# Reading a Nanobody Interface on an Smr Domain

The target was an Smr domain-containing protein from a Chloroflexota bacterium: MADLGTPGEPVLDLHGLRVAEAVRRTNGFLFGEQARGTISVRIVTGHGTGAVKEAIRELLRGHPAVASARPALRTDAAMLVLLKPPRAGRRP

The binder was a nanobody, a single antibody domain that reaches its target mainly through three loops, CDR1, CDR2 and CDR3. Starting sequence: QVQLVESGGALVQPGGSLRLSCAASGFTSPIIAMRWYRQAPGKEREWVAGMLVILGSTSYEDSVKGRFTISRDDARNTVYLQMNSLKPEDTAVYYCNVLSDRNYWGQGTQVTVSS

## The site

Residues are numbered sequentially along each chain as shown, so the nanobody numbers are not those of an antibody numbering scheme. The structures were modelled, and every gain, loss or tie described below is likewise a computed estimate, not a measurement.

The starting nanobody sat on helical target residues of two kinds. One group was largely nonpolar: V19, A20, A55 and L59, with the polar N27 nearby. The other was charged: the acidic E54 and E58, and the basic R61. From CDR1, the binder's I32 packed against V19 and A20, while its R35 formed salt bridges with E54 and E58. From CDR2, L52 lay against E58 and L59, I54 against A20, and L55 against N27. From CDR3, L99 touched E54 and A55, and N103 hydrogen-bonded to E54. The framework residue W47 packed on R61.

Each variant below was made from the parent sequence, meaning the best design up to that point.

## CDR1 and CDR2 over the helices

The first variant carried R35N. In the parent sequence, the binder's R35 paired its positive charge with the target's E54 and E58 and also packed along E58. Asparagine is shorter and neutral. The substitution gave a predicted loss of plain size, and the parent sequence was kept. The model no longer settled on a reliable placement for the nanobody, so there were no new contacts to read. A likely reason is that asparagine cannot replace a positive charge facing two acids.

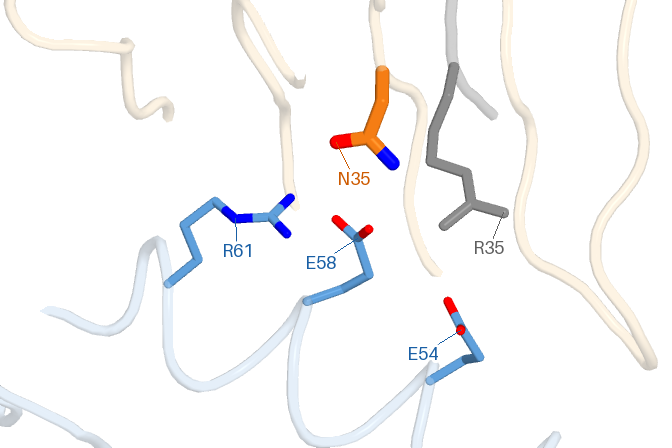
Close-up of R35N, with target residues E54, E58 and R61 in blue, the old side chain in gray and the new one in orange. The close-ups each come from a single predicted structure, whose polar contacts are dashed; the text follows the consensus of the predictions, so the two can differ.

The next variant was L52E, in CDR2. The leucine had packed on the target's E58 and L59, so the substitution put an acid where a nonpolar side chain had been. It was predicted to weaken binding by a large margin, and the parent sequence stayed in place. Again the modelled complex was too uncertain to supply contacts. The new negative charge probably suited neither the acidic E58 nor the nonpolar L59.

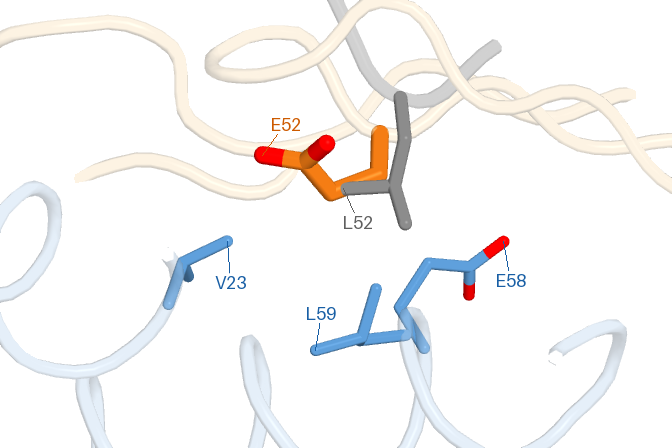
Close-up of L52E, with target residues V23, E58 and L59.

L52S tested the same position with a small, uncharged, polar residue. The contacts at stake were the same two, E58 and L59. This substitution too was expected to hurt badly, and it was not carried forward. No dependable placement emerged here either. Serine has no negative charge to blame, but it is much smaller than leucine and more polar, which probably left L59 without a good nonpolar partner.

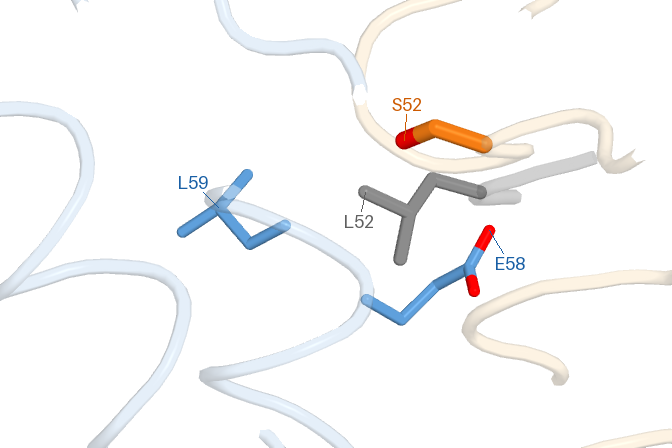
Close-up of L52S, with target residues E58 and L59.

I32K moved the question to CDR1. The isoleucine had rested on the target's V19 and A20, both nonpolar, and lysine brought a long side chain with a positive charge. The result was a large predicted loss, and the parent sequence did not change. The model offered no trustworthy arrangement of the lysine. The simplest inference is that a charged group was a poor match for a valine and an alanine.

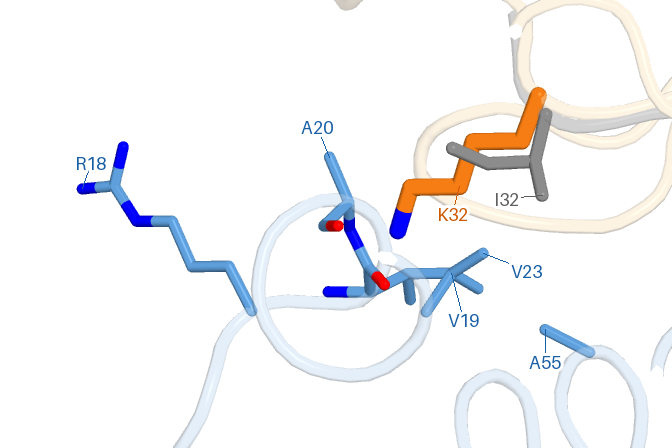
Close-up of I32K, laid onto the earlier design's pose, with target residues R18, V19, A20, V23 and A55.

G50R, at the start of CDR2, replaced a residue with no side chain beyond hydrogen. The binder's G50 had made only marginal contact with the target's E58, and arginine added both length and positive charge. The prediction was essentially a tie, so the parent sequence was retained. R50 did form a salt bridge with E58, but the nanobody shifted on the target. The binder's L55 gained contact with R24, while W47 lost its packing on R61. The new charge pair may have been offset by what the shift cost.

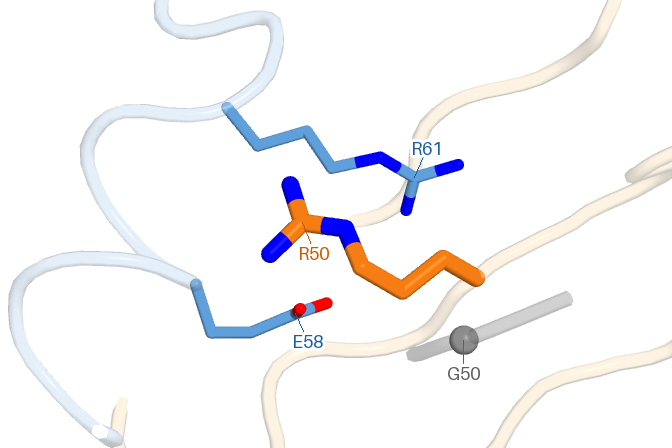
Close-up of G50R, with target residues E58 and R61.

## CDR3 position 99 and its neighbors

L99F exchanged one nonpolar side chain in CDR3 for a larger, aromatic one. The leucine had packed on the target's E54 and A55. The substitution was predicted to strengthen binding by a plain margin, and L99F became part of the parent sequence. F99 itself kept only E54, but contacts changed around it: the binder's I32 reached A51 and gave up V19, L52 reached A55, and I54 reached V23. The bulkier ring may have favored this broader nonpolar packing, although F99 did not make those contacts itself.

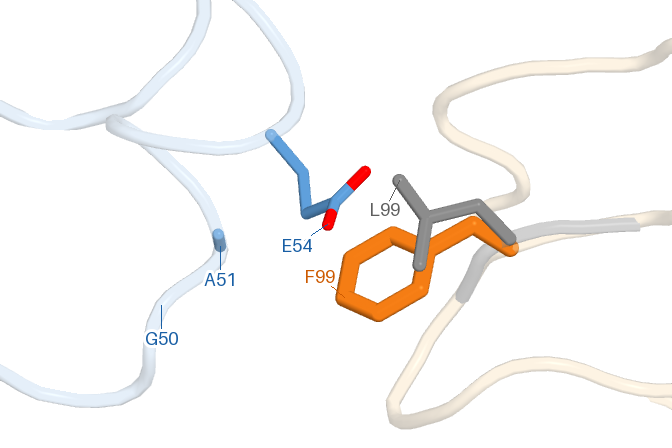
Close-up of L99F, with the old binder laid onto the new pose and target residues G50, A51 and E54.

The following variant combined I54F + F99L, enlarging a CDR2 side chain while returning position 99 to leucine. In the parent sequence, I54 packed on the target's A20 and V23, and F99 on E54. The pair gave a large predicted loss, and neither substitution was kept. F54 held V23 but not A20, and L99 touched A55 rather than E54. The nanobody also shifted: R35 gained packing on E58, I32 lost A51 and A55, and L52 lost V23. The loss fits the reduced nonpolar packing, but this variant cannot divide the blame between the two positions.

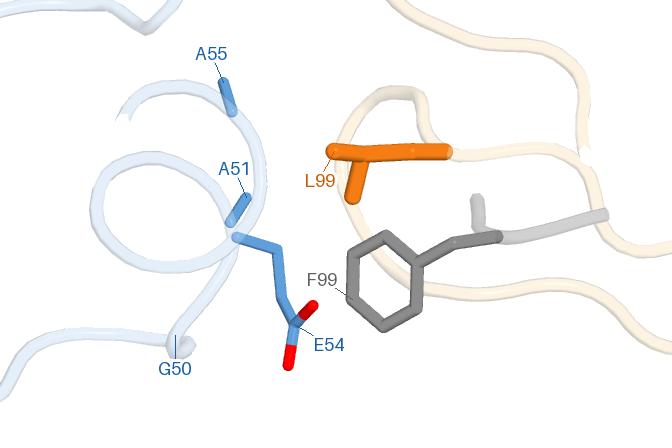
Close-up of F99L from the variant I54F + F99L, with target residues G50, A51, E54 and A55.

R35N was then tried again, now in the parent sequence containing F99. The binder's R35 still held salt bridges with the target's E54 and E58. The substitution was expected to hurt, this time by a large margin, and arginine stayed. As in the first test, the model could not place the variant with confidence. The phenylalanine in CDR3 evidently did not make up for the change, and the lost charge pairing remains the likeliest explanation.

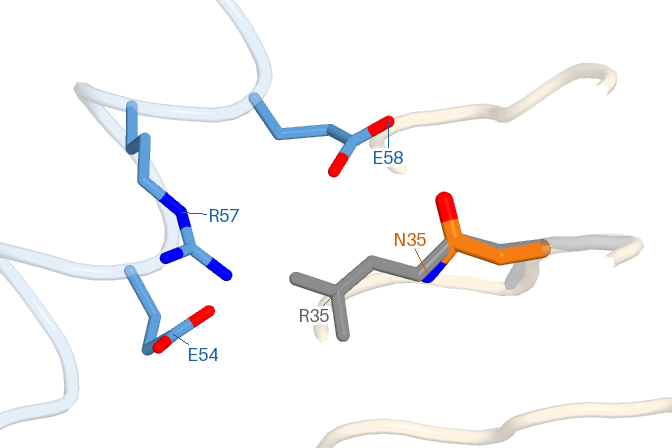
Close-up of R35N, laid onto the earlier design's pose, with target residues E54, R57 and E58.

I54V + F99S shortened one nonpolar side chain and replaced the aromatic one with a small polar residue. The contacts at risk were the binder's I54 with A20 and V23, and its F99 with E54. Together the substitutions were predicted to weaken binding greatly, and the parent sequence was unchanged. No reliable contacts could be read for either new residue. Less nonpolar bulk is a plausible cause, but the two effects were not separated.

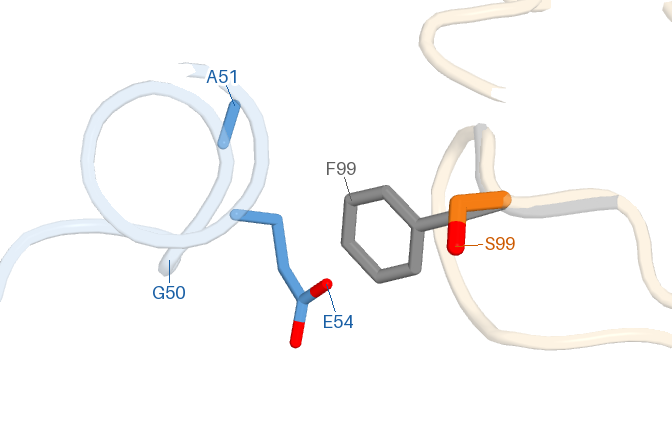
Close-up of F99S from the variant I54V + F99S, laid onto the earlier design's pose, with target residues G50, A51 and E54.

I54L + L55I reshaped two adjacent CDR2 side chains without altering their nonpolar character. Before the change, I54 packed on the target's A20 and V23, and L55 on V23. The variant came out level with the parent sequence, which was therefore kept. L54 still met A20 and V23, and I55 still met V23. Leucine and isoleucine are the same size and equally free of charge, which fits the lack of any clear effect.

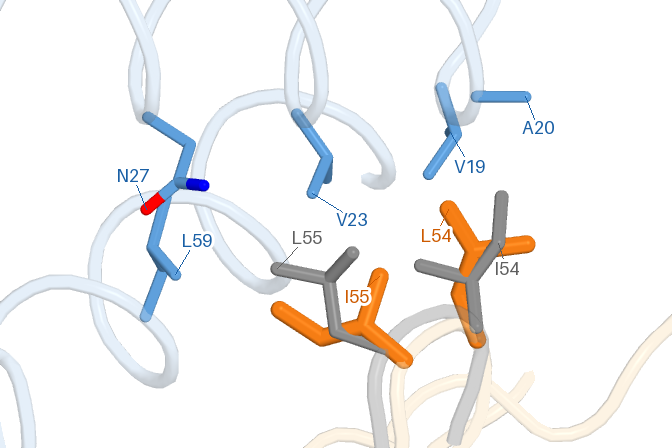
Close-up of I54L + L55I, with target residues V19, A20, V23, N27 and L59.

## The far end of CDR2, and CDR1 position 33

S59Y replaced a small polar residue late in CDR2 with a large aromatic one. The binder's S59 had packed on the target's R61. The substitution brought a large predicted loss, and serine was retained. The model gave no dependable view of how Y59 would sit. The added bulk may have been difficult to accommodate beside R61, though without clear contacts this is only a suggestion.

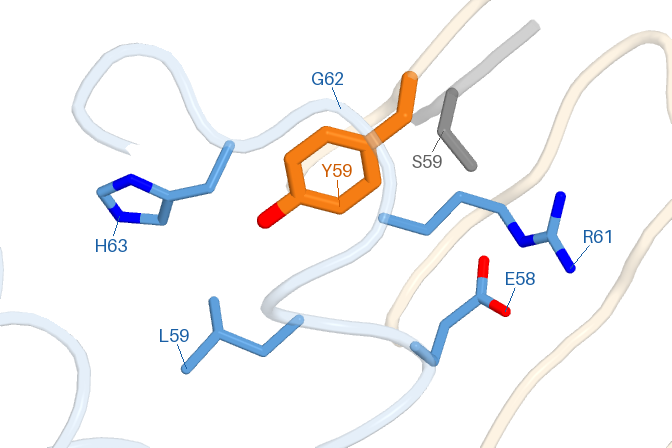
Close-up of S59Y, with target residues E58, L59, R61, G62 and H63.

A33I enlarged a small nonpolar residue in CDR1, next to the binder's I32. A33 had packed on the target's E58 alone. The variant was expected to help by a plain margin, and isoleucine joined the parent sequence. I33 packed on both E54 and E58. Nearby, I32 exchanged A51 for V19, and L52 gave up E58. The larger side chain probably covered more of the two glutamates, whose carbon chains can pack against nonpolar groups even though their ends are charged.

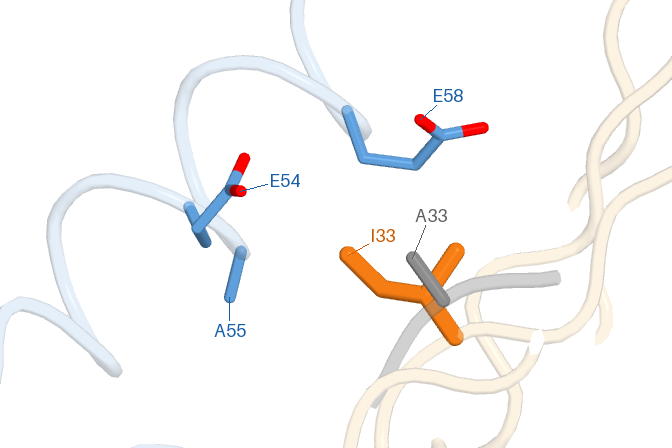
Close-up of A33I, with target residues E54, A55 and E58.

I54M + S57Y changed two CDR2 positions at once. The binder's I54 packed on the target's A20 and V23, whereas S57 had only a glancing contact with L59. The pair gave a plain predicted gain and became part of the parent sequence. M54 kept A20 and V23 and added R24. Y57 hydrogen-bonded to N27 and packed on N27, H63 and P64, while L52 lost V23. Tyrosine's aromatic ring and polar hydroxyl plausibly suited this mixed surface, but the gain belongs to the pair, since neither substitution was tested alone.

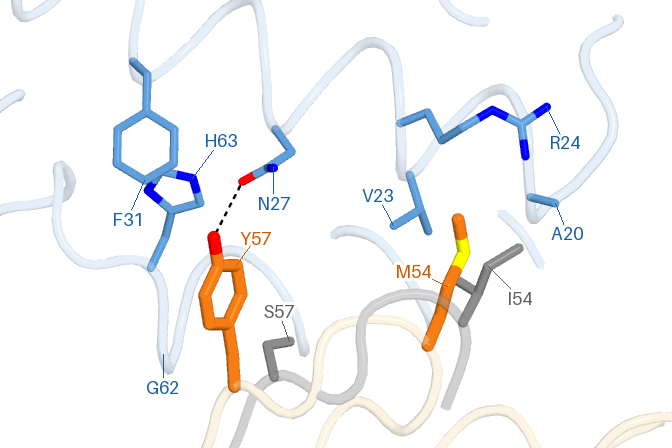
Close-up of I54M + S57Y, with target residues A20, V23, R24, N27, F31, G62 and H63.

## CDR2 from position 51 to 59

L52Y returned to a leucine that now packed on the target's L59. Tyrosine is larger, aromatic and partly polar. It was predicted to weaken binding by a large margin, and L52 remained. The model found no reliable placement for the variant. Size or the added hydroxyl could have been responsible, and the contacts do not tell them apart.

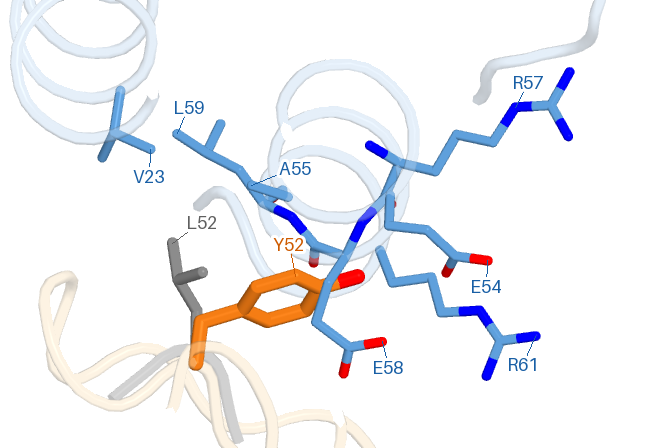
Close-up of L52Y, laid onto the earlier design's pose, with target residues V23, E54, A55, R57, E58, L59 and R61.

M51H exchanged a nonpolar CDR2 residue for a polar, aromatic one. The binder's M51 had only brushed against the target's E58. The variant was predicted to bind about as well as the parent sequence, so methionine was kept. H51 still made only slight contact with E58. Elsewhere, Y57 packed on L59, S59 hydrogen-bonded to E58, and N103 hydrogen-bonded to E54. The contacts do not explain why these additions brought no predicted gain.

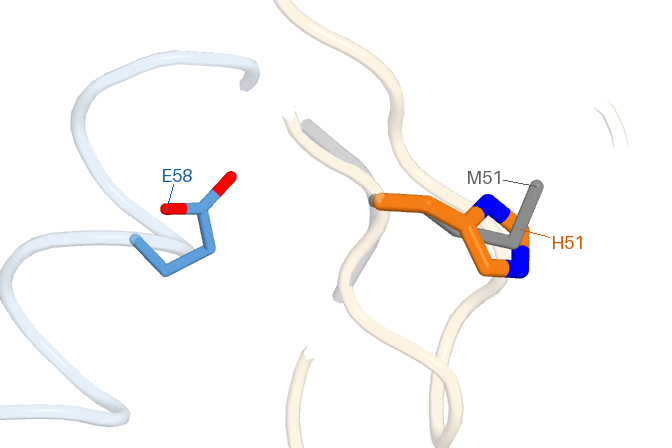
Close-up of M51H, with target residue E58.

S59A removed the serine's hydroxyl while keeping the side chain small. S59 packed on the target's R61 in the parent sequence. Even so, a large predicted loss followed, and serine was kept. A59 still packed on R61, and Y57 gained L59 but lost its packing on N27. Losing the polar group may have mattered, but the contacts at position 59 do not account for so large an effect.

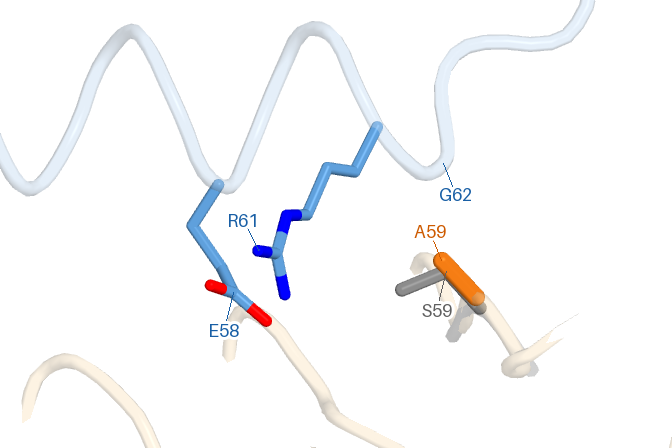
Close-up of S59A, with target residues E58, R61 and G62.

The best design overall was therefore the one combining A33I + I54M + S57Y + L99F, with a large predicted gain over the starting nanobody: QVQLVESGGALVQPGGSLRLSCAASGFTSPIIIMRWYRQAPGKEREWVAGMLVMLGYTSYEDSVKGRFTISRDDARNTVYLQMNSLKPEDTAVYYCNVFSDRNYWGQGTQVTVSS

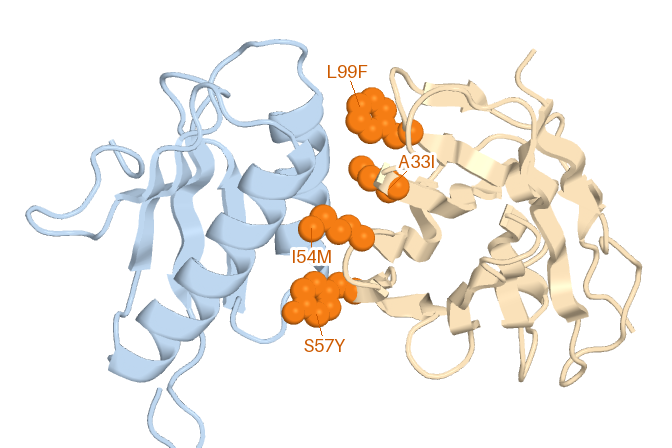
The whole final complex, with the target in pale blue, the binder in pale orange and the side chains that differ from the start shown as orange spheres.

## What this target wants from a binder

The predictions favored a nonpolar core flanked by matched charge. In CDR1, position 32 called for a nonpolar side chain facing V19 and A55; lysine was strongly disfavored. Position 33 favored isoleucine over alanine, packed on E54 and E58. Position 35 favored arginine, whose salt bridges reached those same two acids. Asparagine was predicted to fail there in both parent sequences, but no other replacement was tested, lysine included.

In CDR2, position 52 was the strictest: leucine outperformed an acid, a small polar residue and a large aromatic one. Position 54 needed a nonpolar side chain against A20 and V23. Leucine was tolerated alongside L55I, and methionine was part of a winning pair. Phenylalanine and valine appeared only in losing pairs that also changed position 99, so their own effects remain uncertain. Tyrosine at 57 looked promising beside N27, H63 and P64, with the same caution about shared credit. Serine at 59 was best left alone, since both a larger residue and a slightly smaller one were predicted to cost much.

In CDR3, phenylalanine at 99 was favored over leucine, while serine there was tested only together with I54V. Positions 50 and 51 were more forgiving, and their variants showed that a new salt bridge or extra hydrogen bonds need not bring a predicted gain. The main things to avoid were charge against the nonpolar patch, loss of the arginine that faces E54 and E58, and changes at positions 52 and 59 of the kinds tried here.